# Changing a nanobody at the surface of a GIY-YIG protein

A leucine on one of the target's helices sits at the heart of this site, touched by all three binding loops (CDRs) of the starting nanobody. The target is a bacterial GIY-YIG domain-containing protein.

Target sequence: MLHFYIARCADNSLYCGSCKDLQSRENIHNTGKGAKYTRSRRPIRIVYSEEFPTLSEAMRREAQVKRWTKAQKEMLIRKHIRQ

Starting nanobody: QVQLVETGGGLVQAGGSLRLSCVASGGTGSILAVGWFRQAPGKERDFVAGIDWKGGSTYYQDSVKGRFTISRDNAKNTVYLQMNSLKPEDTAVYYCKAYVDDPDDPGDFIAVWGRGTLVTVSS

Folding the sequences together gives this model.
Amino acid sequence: MLHFYIARCADNSLYCGSCKDLQSRENIHNTGKGAKYTRSRRPIRIVYSEEFPTLSEAMRREAQVKRWTKAQKEMLIRKHIRQ
Amino acid sequence: QVQLVETGGGLVQAGGSLRLSCVASGGTGSILAVGWFRQAPGKERDFVAGIDWKGGSTYYQDSVKGRFTISRDNAKNTVYLQMNSLKPEDTAVYYCKAYVDDPDDPGDFIAVWGRGTLVTVSS
Repeated sequence: MLHFYIARCADNSLYCGSCKDLQSRENIHNTGKGAKYTRSRRPIRIVYSEEFPTLSEAMRREAQVKRWTKAQKEMLIRKHIRQ
Repeated sequence: QVQLVETGGGLVQAGGSLRLSCVASGGTGSILAVGWFRQAPGKERDFVAGIDWKGGSTYYQDSVKGRFTISRDNAKNTVYLQMNSLKPEDTAVYYCKAYVDDPDDPGDFIAVWGRGTLVTVSS
């Protein structure tokens, strides 16, 4: 299974990406090998994810959510959290 | 290591067709999927279509279904986007993006972008 994810950065901003393994991807970001955006905003923590059977579907979802406002992304994260 | 080059952009009249090519080089055996994205002036890059390297599964944004077809040629390490029935709103810079296995981290992959090719659809 492949993942779309949202990470929370040290400055409380949100970053969207895709990966094969959530823990590995979080580690890559925090070692500075990830995206340019997260490199200066470490540490980051993955706070939301969705699974997909194909990378093409994950690519689509990532692009869709990336265009949302921060408030919309926060709403998605809140819906995932258990009571 | 993996590099992507888009070609095939240009000026075309509404209702016309274009075929874009994304040629991959450098360690292409590690490619997992390729997608086409587009960026209209003043907008963010938006997903258009994707193809997974294994199995050949494809996925399309709703606005292009039935008009655009993504395909690949394994021998040429090339992904195509056939664009038919083009509309002025399809005007954008088209980019290909690849997800590539990261040999240094088997649990993840790297995203690689091409430099883009301009498509202009005139009315």

Every structure and outcome here is computed, not measured. Numbering runs sequentially along each chain, without an antibody scheme.

That leucine is target L55, near the target's M59 and a strand carrying S18 and C19. Each mutant changes the current lead, the best design so far, and is compared with it.

## G107N and F109L

Q: Would the G107N/F109L mutant be predicted to bind less well than the starting design?

A: No, it is predicted to bind better. In CDR3, N107 gives up glycine's backbone hydrogen bond with target D21 and only grazes that loop. L109 keeps phenylalanine's contacts with target C19, K20 and L55, loses S18, and gains a backbone hydrogen bond to R25. Neither change can take sole credit, and both enter the current lead.

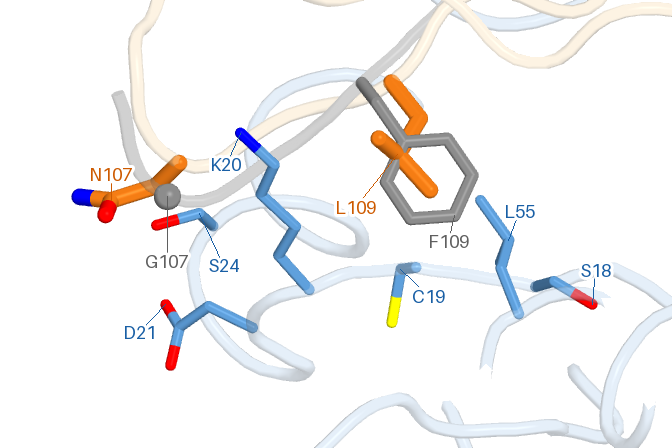
F109L and G107N near target C19, K20, D21 and L55, with old side chains gray, new ones orange and target residues blue. The close-ups each come from a single predicted structure, whose polar contacts are dashed; the discussion ignores those that don't recur across predictions.

## Y99S and D108H

Q: Should Y99S with D108H be considered a predicted downgrade?

A: Yes, a large one, and the complex cannot be modelled reliably. In the current lead's CDR3, Y99 lies against target S18, L55 and M59 and hydrogen-bonds to E62, while D108 forms a salt bridge with target R25. Serine probably leaves a gap, and histidine lacks the negative charge.

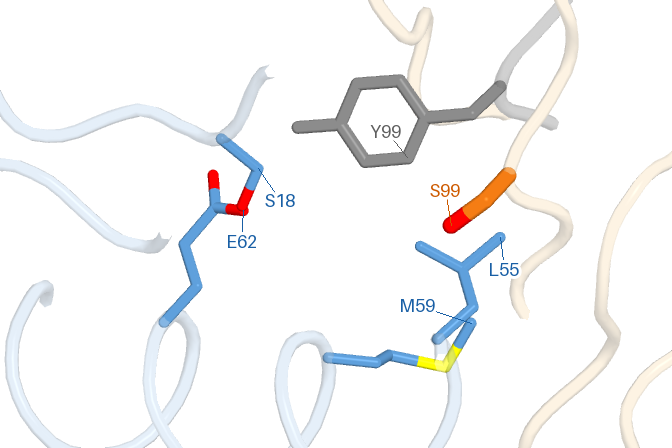
Y99S beside target S18, L55, M59 and E62.

## D105N and L109P

Q: Do D105N and L109P weaken or strengthen the predicted association?

A: They weaken it sharply, leaving the binder's placement uncertain. D105, in CDR3, only brushes target I28, whereas L109 has both side-chain and backbone contacts. Proline restricts the backbone and lacks an amide hydrogen, making it the likelier culprit.

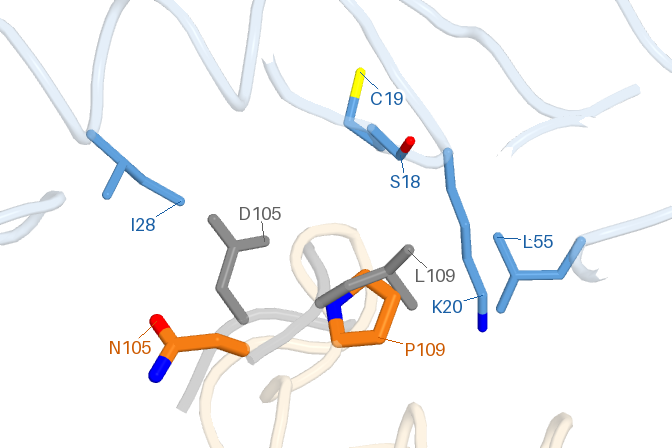
L109P and D105N near target C19, K20, I28 and L55.

## V34T and G50L

Q: How do V34T and G50L alter predicted recognition of the target?

A: Recognition worsens greatly, and no dependable complex emerges. V34 in CDR1 lightly touches target M59, as G50 in CDR2 does target S56. Threonine adds polarity beside a greasy methionine, and leucine may not fit where glycine sits.

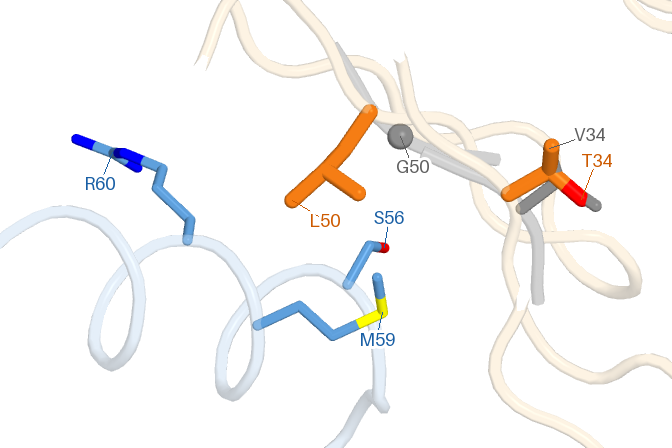
G50L and V34T near target S56, M59 and R60.

## G50S and L109D

Q: Would the G50S/L109D mutant be expected to bind less well than the current lead?

A: Yes, less well, and its placement is uncertain. Aspartate brings a charge to where leucine meets target C19 and L55, plausibly a poor match. Serine may also crowd the approach to target S56.

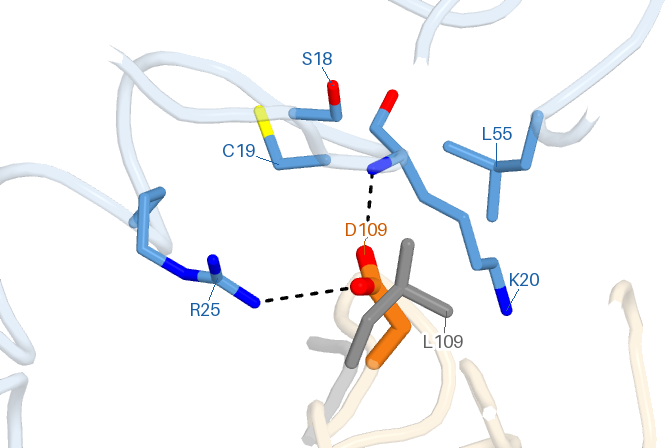
L109D among target S18, C19, K20, R25 and L55.

## G56D and N107G

Q: Is G56D with N107G a predicted downgrade?

A: Yes, a downgrade. Binder position 56, in CDR2, makes no lasting contact either way, but nearby I51 loses its backbone hydrogen bond to target S56, and S57 now meets target T54. G107 forms backbone hydrogen bonds with target K20 and D21, so a disturbance in CDR2 may outweigh that gain.

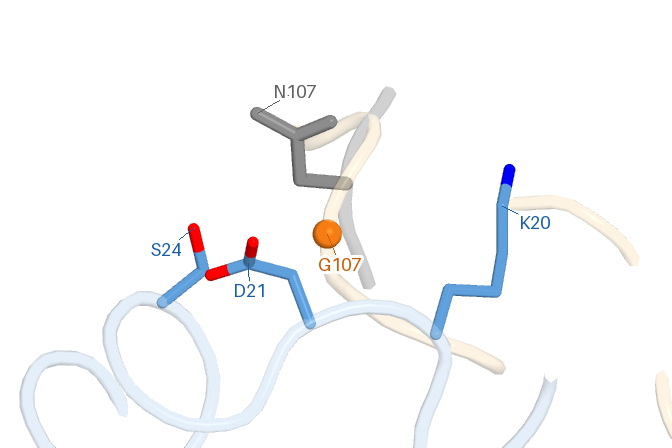
N107G beside target K20, D21 and S24.

## Y99L and D105N

Q: Do Y99L and D105N weaken or strengthen the modelled association?

A: They strengthen it. L99 keeps tyrosine's contacts with target L55 and M59 but loses S18 and the hydrogen bond to E62. N105 settles more fully against target I28. Binder D52 regains contact with target L55 as L109 loses it, and binder K97 leaves both its salt bridge with target E62 and the like charge of K66.

Leucine plausibly suits the nonpolar patch, and uncharged asparagine may sit more easily beside isoleucine. Both changes join the current lead.

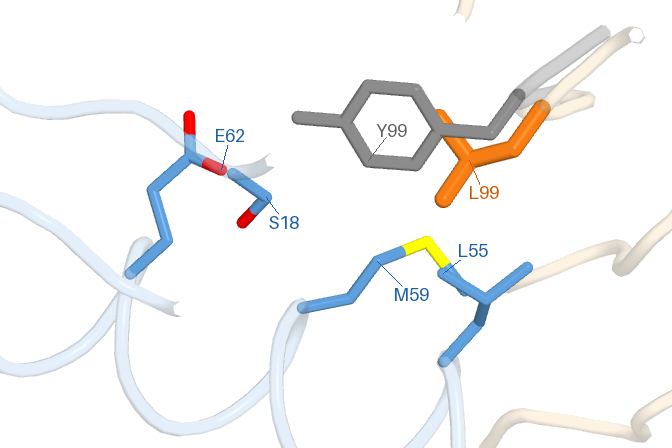
Y99L beside target S18, L55, M59 and E62.

## D108L

Q: How does D108L alter predicted recognition?

A: Recognition becomes far worse. Leucine still lies against target R25 and I28, but the salt bridge with R25 disappears, and binder N105 slips off I28. As the only change, it suggests that this position needs its negative charge.

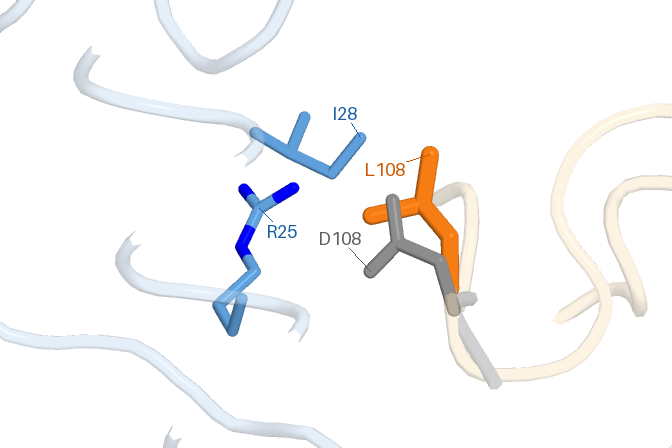
D108L beside target R25 and I28.

## D52N and N107R

Q: Would the D52N/N107R mutant be predicted to bind less well?

A: Yes, less well. In CDR2, N52 keeps aspartate's hydrogen bonds to target L55 and S56 but no longer nestles against L55, which binder L109 now reaches. R107 gains a salt bridge with target D21. The contacts do not readily explain the decline, though aspartate may accept those hydrogen bonds more strongly.

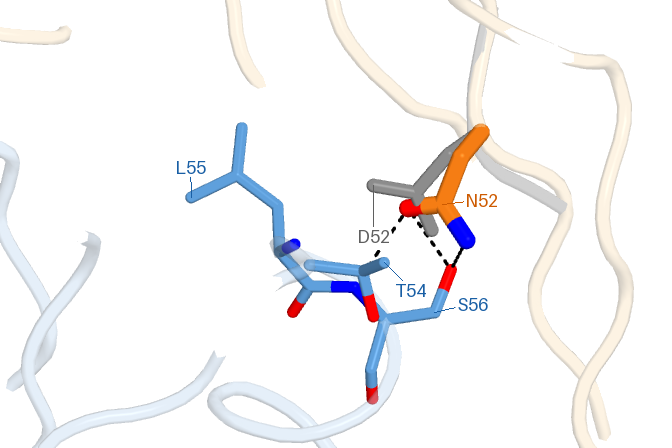
D52N beside target T54, L55 and S56.

## A33T and L109Y

Q: Should A33T with L109Y count as a predicted downgrade?

A: Yes, a severe one. In CDR1, T33 keeps alanine's contact with target L55, reaches M59 and hydrogen-bonds to S56. Y109 extends to target S18 and L55 and hydrogen-bonds to S18 and C19. Meanwhile, binder D52 loses its hold on target L55, and binder Y59 shifts off target R60, which pairs with binder D62. The added bulk may displace CDR2, at a cost the new bonds cannot repay.

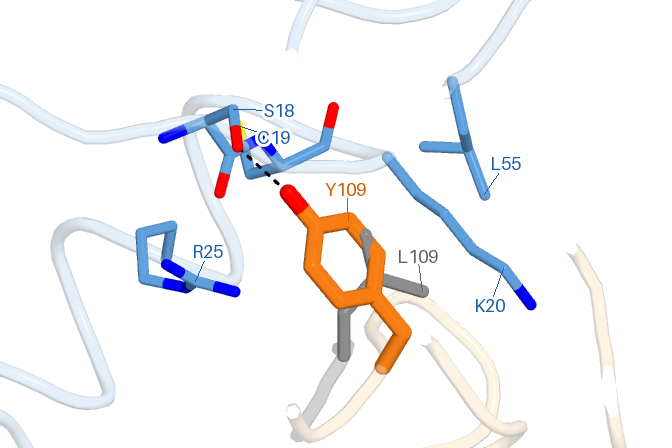
L109Y among target S18, C19, K20, R25 and L55.

## L99S and D108L

Q: Do L99S and D108L weaken or strengthen the computed association?

A: They weaken it greatly, and the model finds no trustworthy arrangement. Serine offers little to cover target L55 and M59, and leucine cannot form the salt bridge with target R25. D108L is already costly alone, so serine's share is unknown.

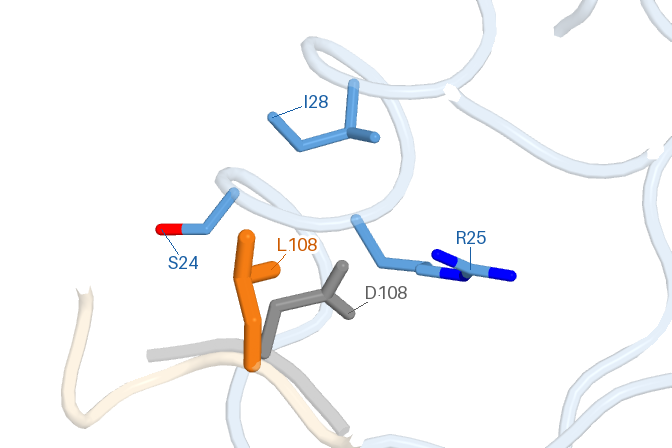
D108L near target S24, R25 and I28.

## L32Y

Q: How does L32Y alter predicted recognition?

A: Recognition deteriorates sharply, with no reliable placement. In the current lead, L32 of CDR1 rests against target L55. The longer, rigid tyrosine probably cannot reproduce that leucine-to-leucine fit.

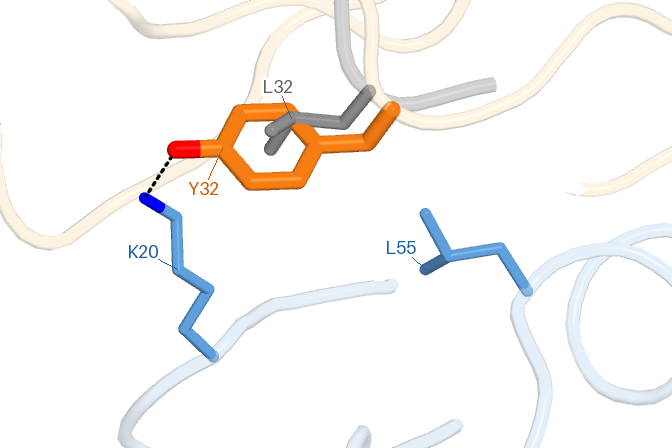
L32Y near target K20 and L55.

## L109F

Q: Would the L109F mutant be predicted to bind less well than the current lead?

A: No, it is predicted to bind better. Leucine here reaches only target C19 and K20. Phenylalanine adds S18 and L55 and restores the backbone hydrogen bond to R25, although binder P106 loses its bond to target K20. The ring seems to fill this space better, so the earlier gain with F109L may owe more to G107N. F109 returns to the current lead.

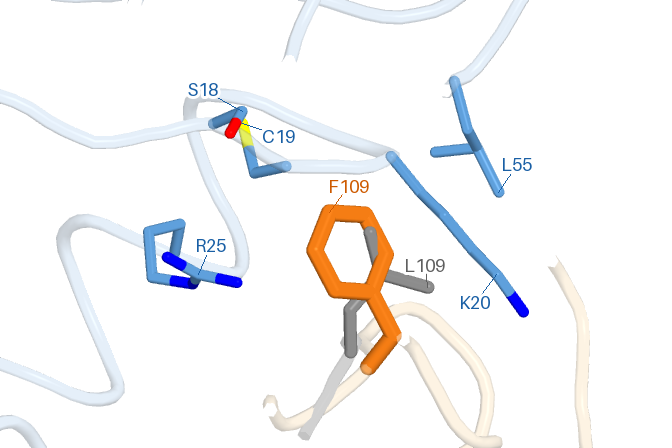
L109F among target S18, C19, K20, R25 and L55.

## L32Y and L99Y

Q: Is L32Y with L99Y a predicted downgrade?

A: Yes, a steep one. Y32 leaves target L55 to hydrogen-bond with K20, while Y99 recovers target S18 and the hydrogen bond to E62. Binder D52 and D108 lie less closely against target L55 and R25, respectively, and framework E44 leaves target R67. The new polar contacts apparently cannot offset this looser fit.

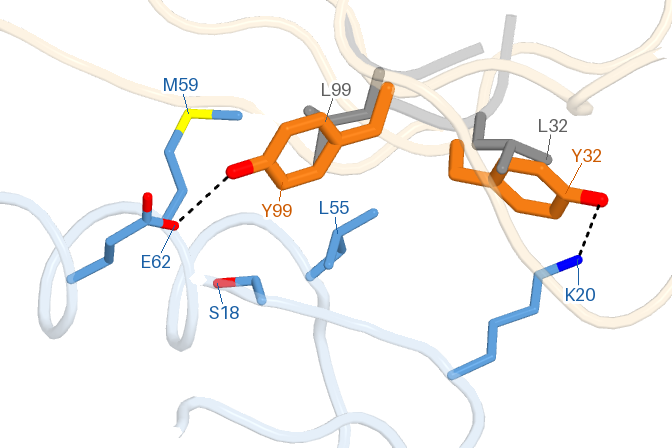
L99Y and L32Y near target S18, K20, L55, M59 and E62.

## L32Y and I110Y

Q: Do L32Y and I110Y weaken or strengthen the predicted association?

A: They weaken it greatly. Y32 hydrogen-bonds to target K20 while still touching L55, and binder P106 regains its bond to K20. Position 110, in CDR3, stays clear of the target either way. The contacts do not explain the drop, but L32Y alone also fares badly.

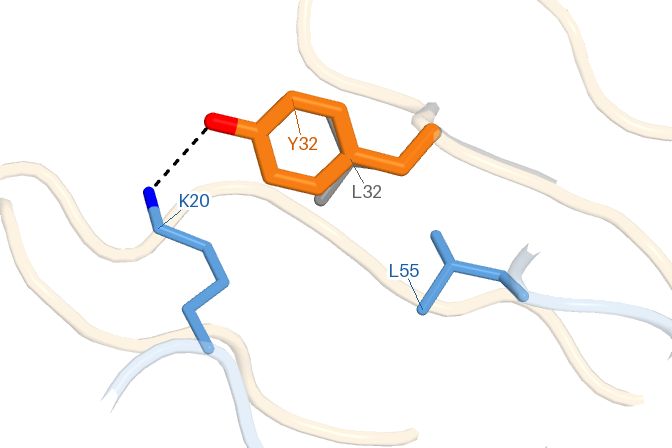
L32Y beside target K20 and L55.

## D52N and F109P

Q: How do D52N and F109P alter predicted recognition?

A: Recognition is much poorer, and the complex is too uncertain to read. Proline removes the ring spanning target S18, C19, K20 and L55, and may distort the backbone near R25. Asparagine removes the charge beside target S56. Either could contribute.

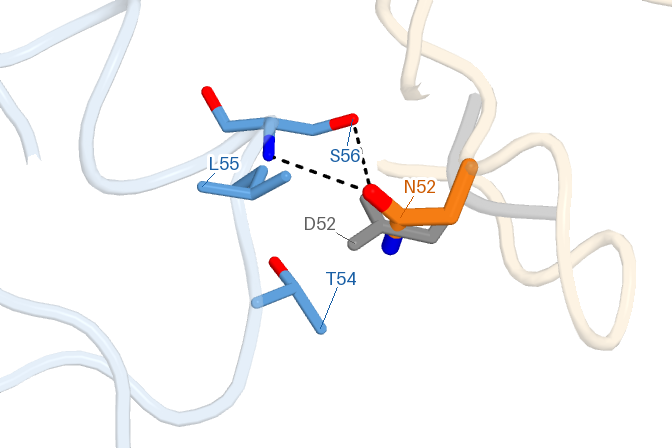
D52N near target T54, L55 and S56.

## What the target wants

The best design is the L109F mutant, which differs from the start by Y99L, D105N and G107N. It is predicted to bind far better than the start, with moderate confidence in the modelled interface.

Final nanobody: QVQLVETGGGLVQAGGSLRLSCVASGGTGSILAVGWFRQAPGKERDFVAGIDWKGGSTYYQDSVKGRFTISRDNAKNTVYLQMNSLKPEDTAVYYCKALVDDPDNPNDFIAVWGRGTLVTVSS

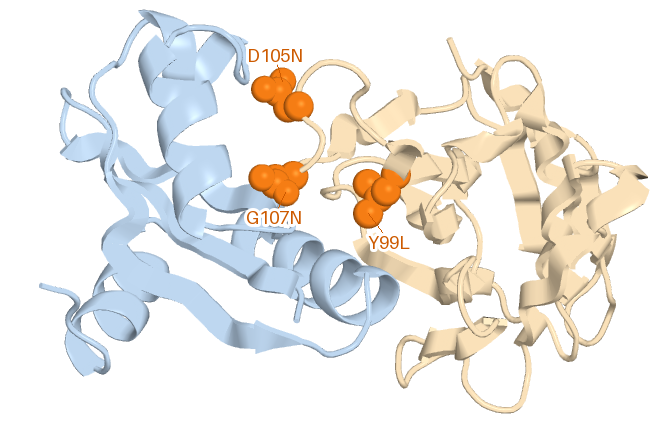
The final complex, with the target pale blue, the binder pale orange and side chains that differ from the start as orange spheres.

The predictions favor nonpolar cover for target L55 and M59, with leucine at binder positions 32 and 99 and phenylalanine at 109. They favor aspartate at 108, facing target R25, and probably at 52, beside target L55 and S56. Asparagine is favored at 105 and 107, though neither is tested alone.

The model also uses binder contacts that no mutant changes directly: framework F37 and F47 against target M59, Y59 against target E57 and R60, and salt bridges from D46 and D101 to target R67 and K20.

The clearest changes to avoid are tyrosine at 32 and leucine at 108. On evidence from paired changes, the predictions also disfavor serine at 99, proline, aspartate or tyrosine at 109, and replacing G50 or A33. Extra hydrogen bonds do not by themselves bring better predicted binding, and this target appears to reward a close nonpolar fit bordered by well-placed acidic residues.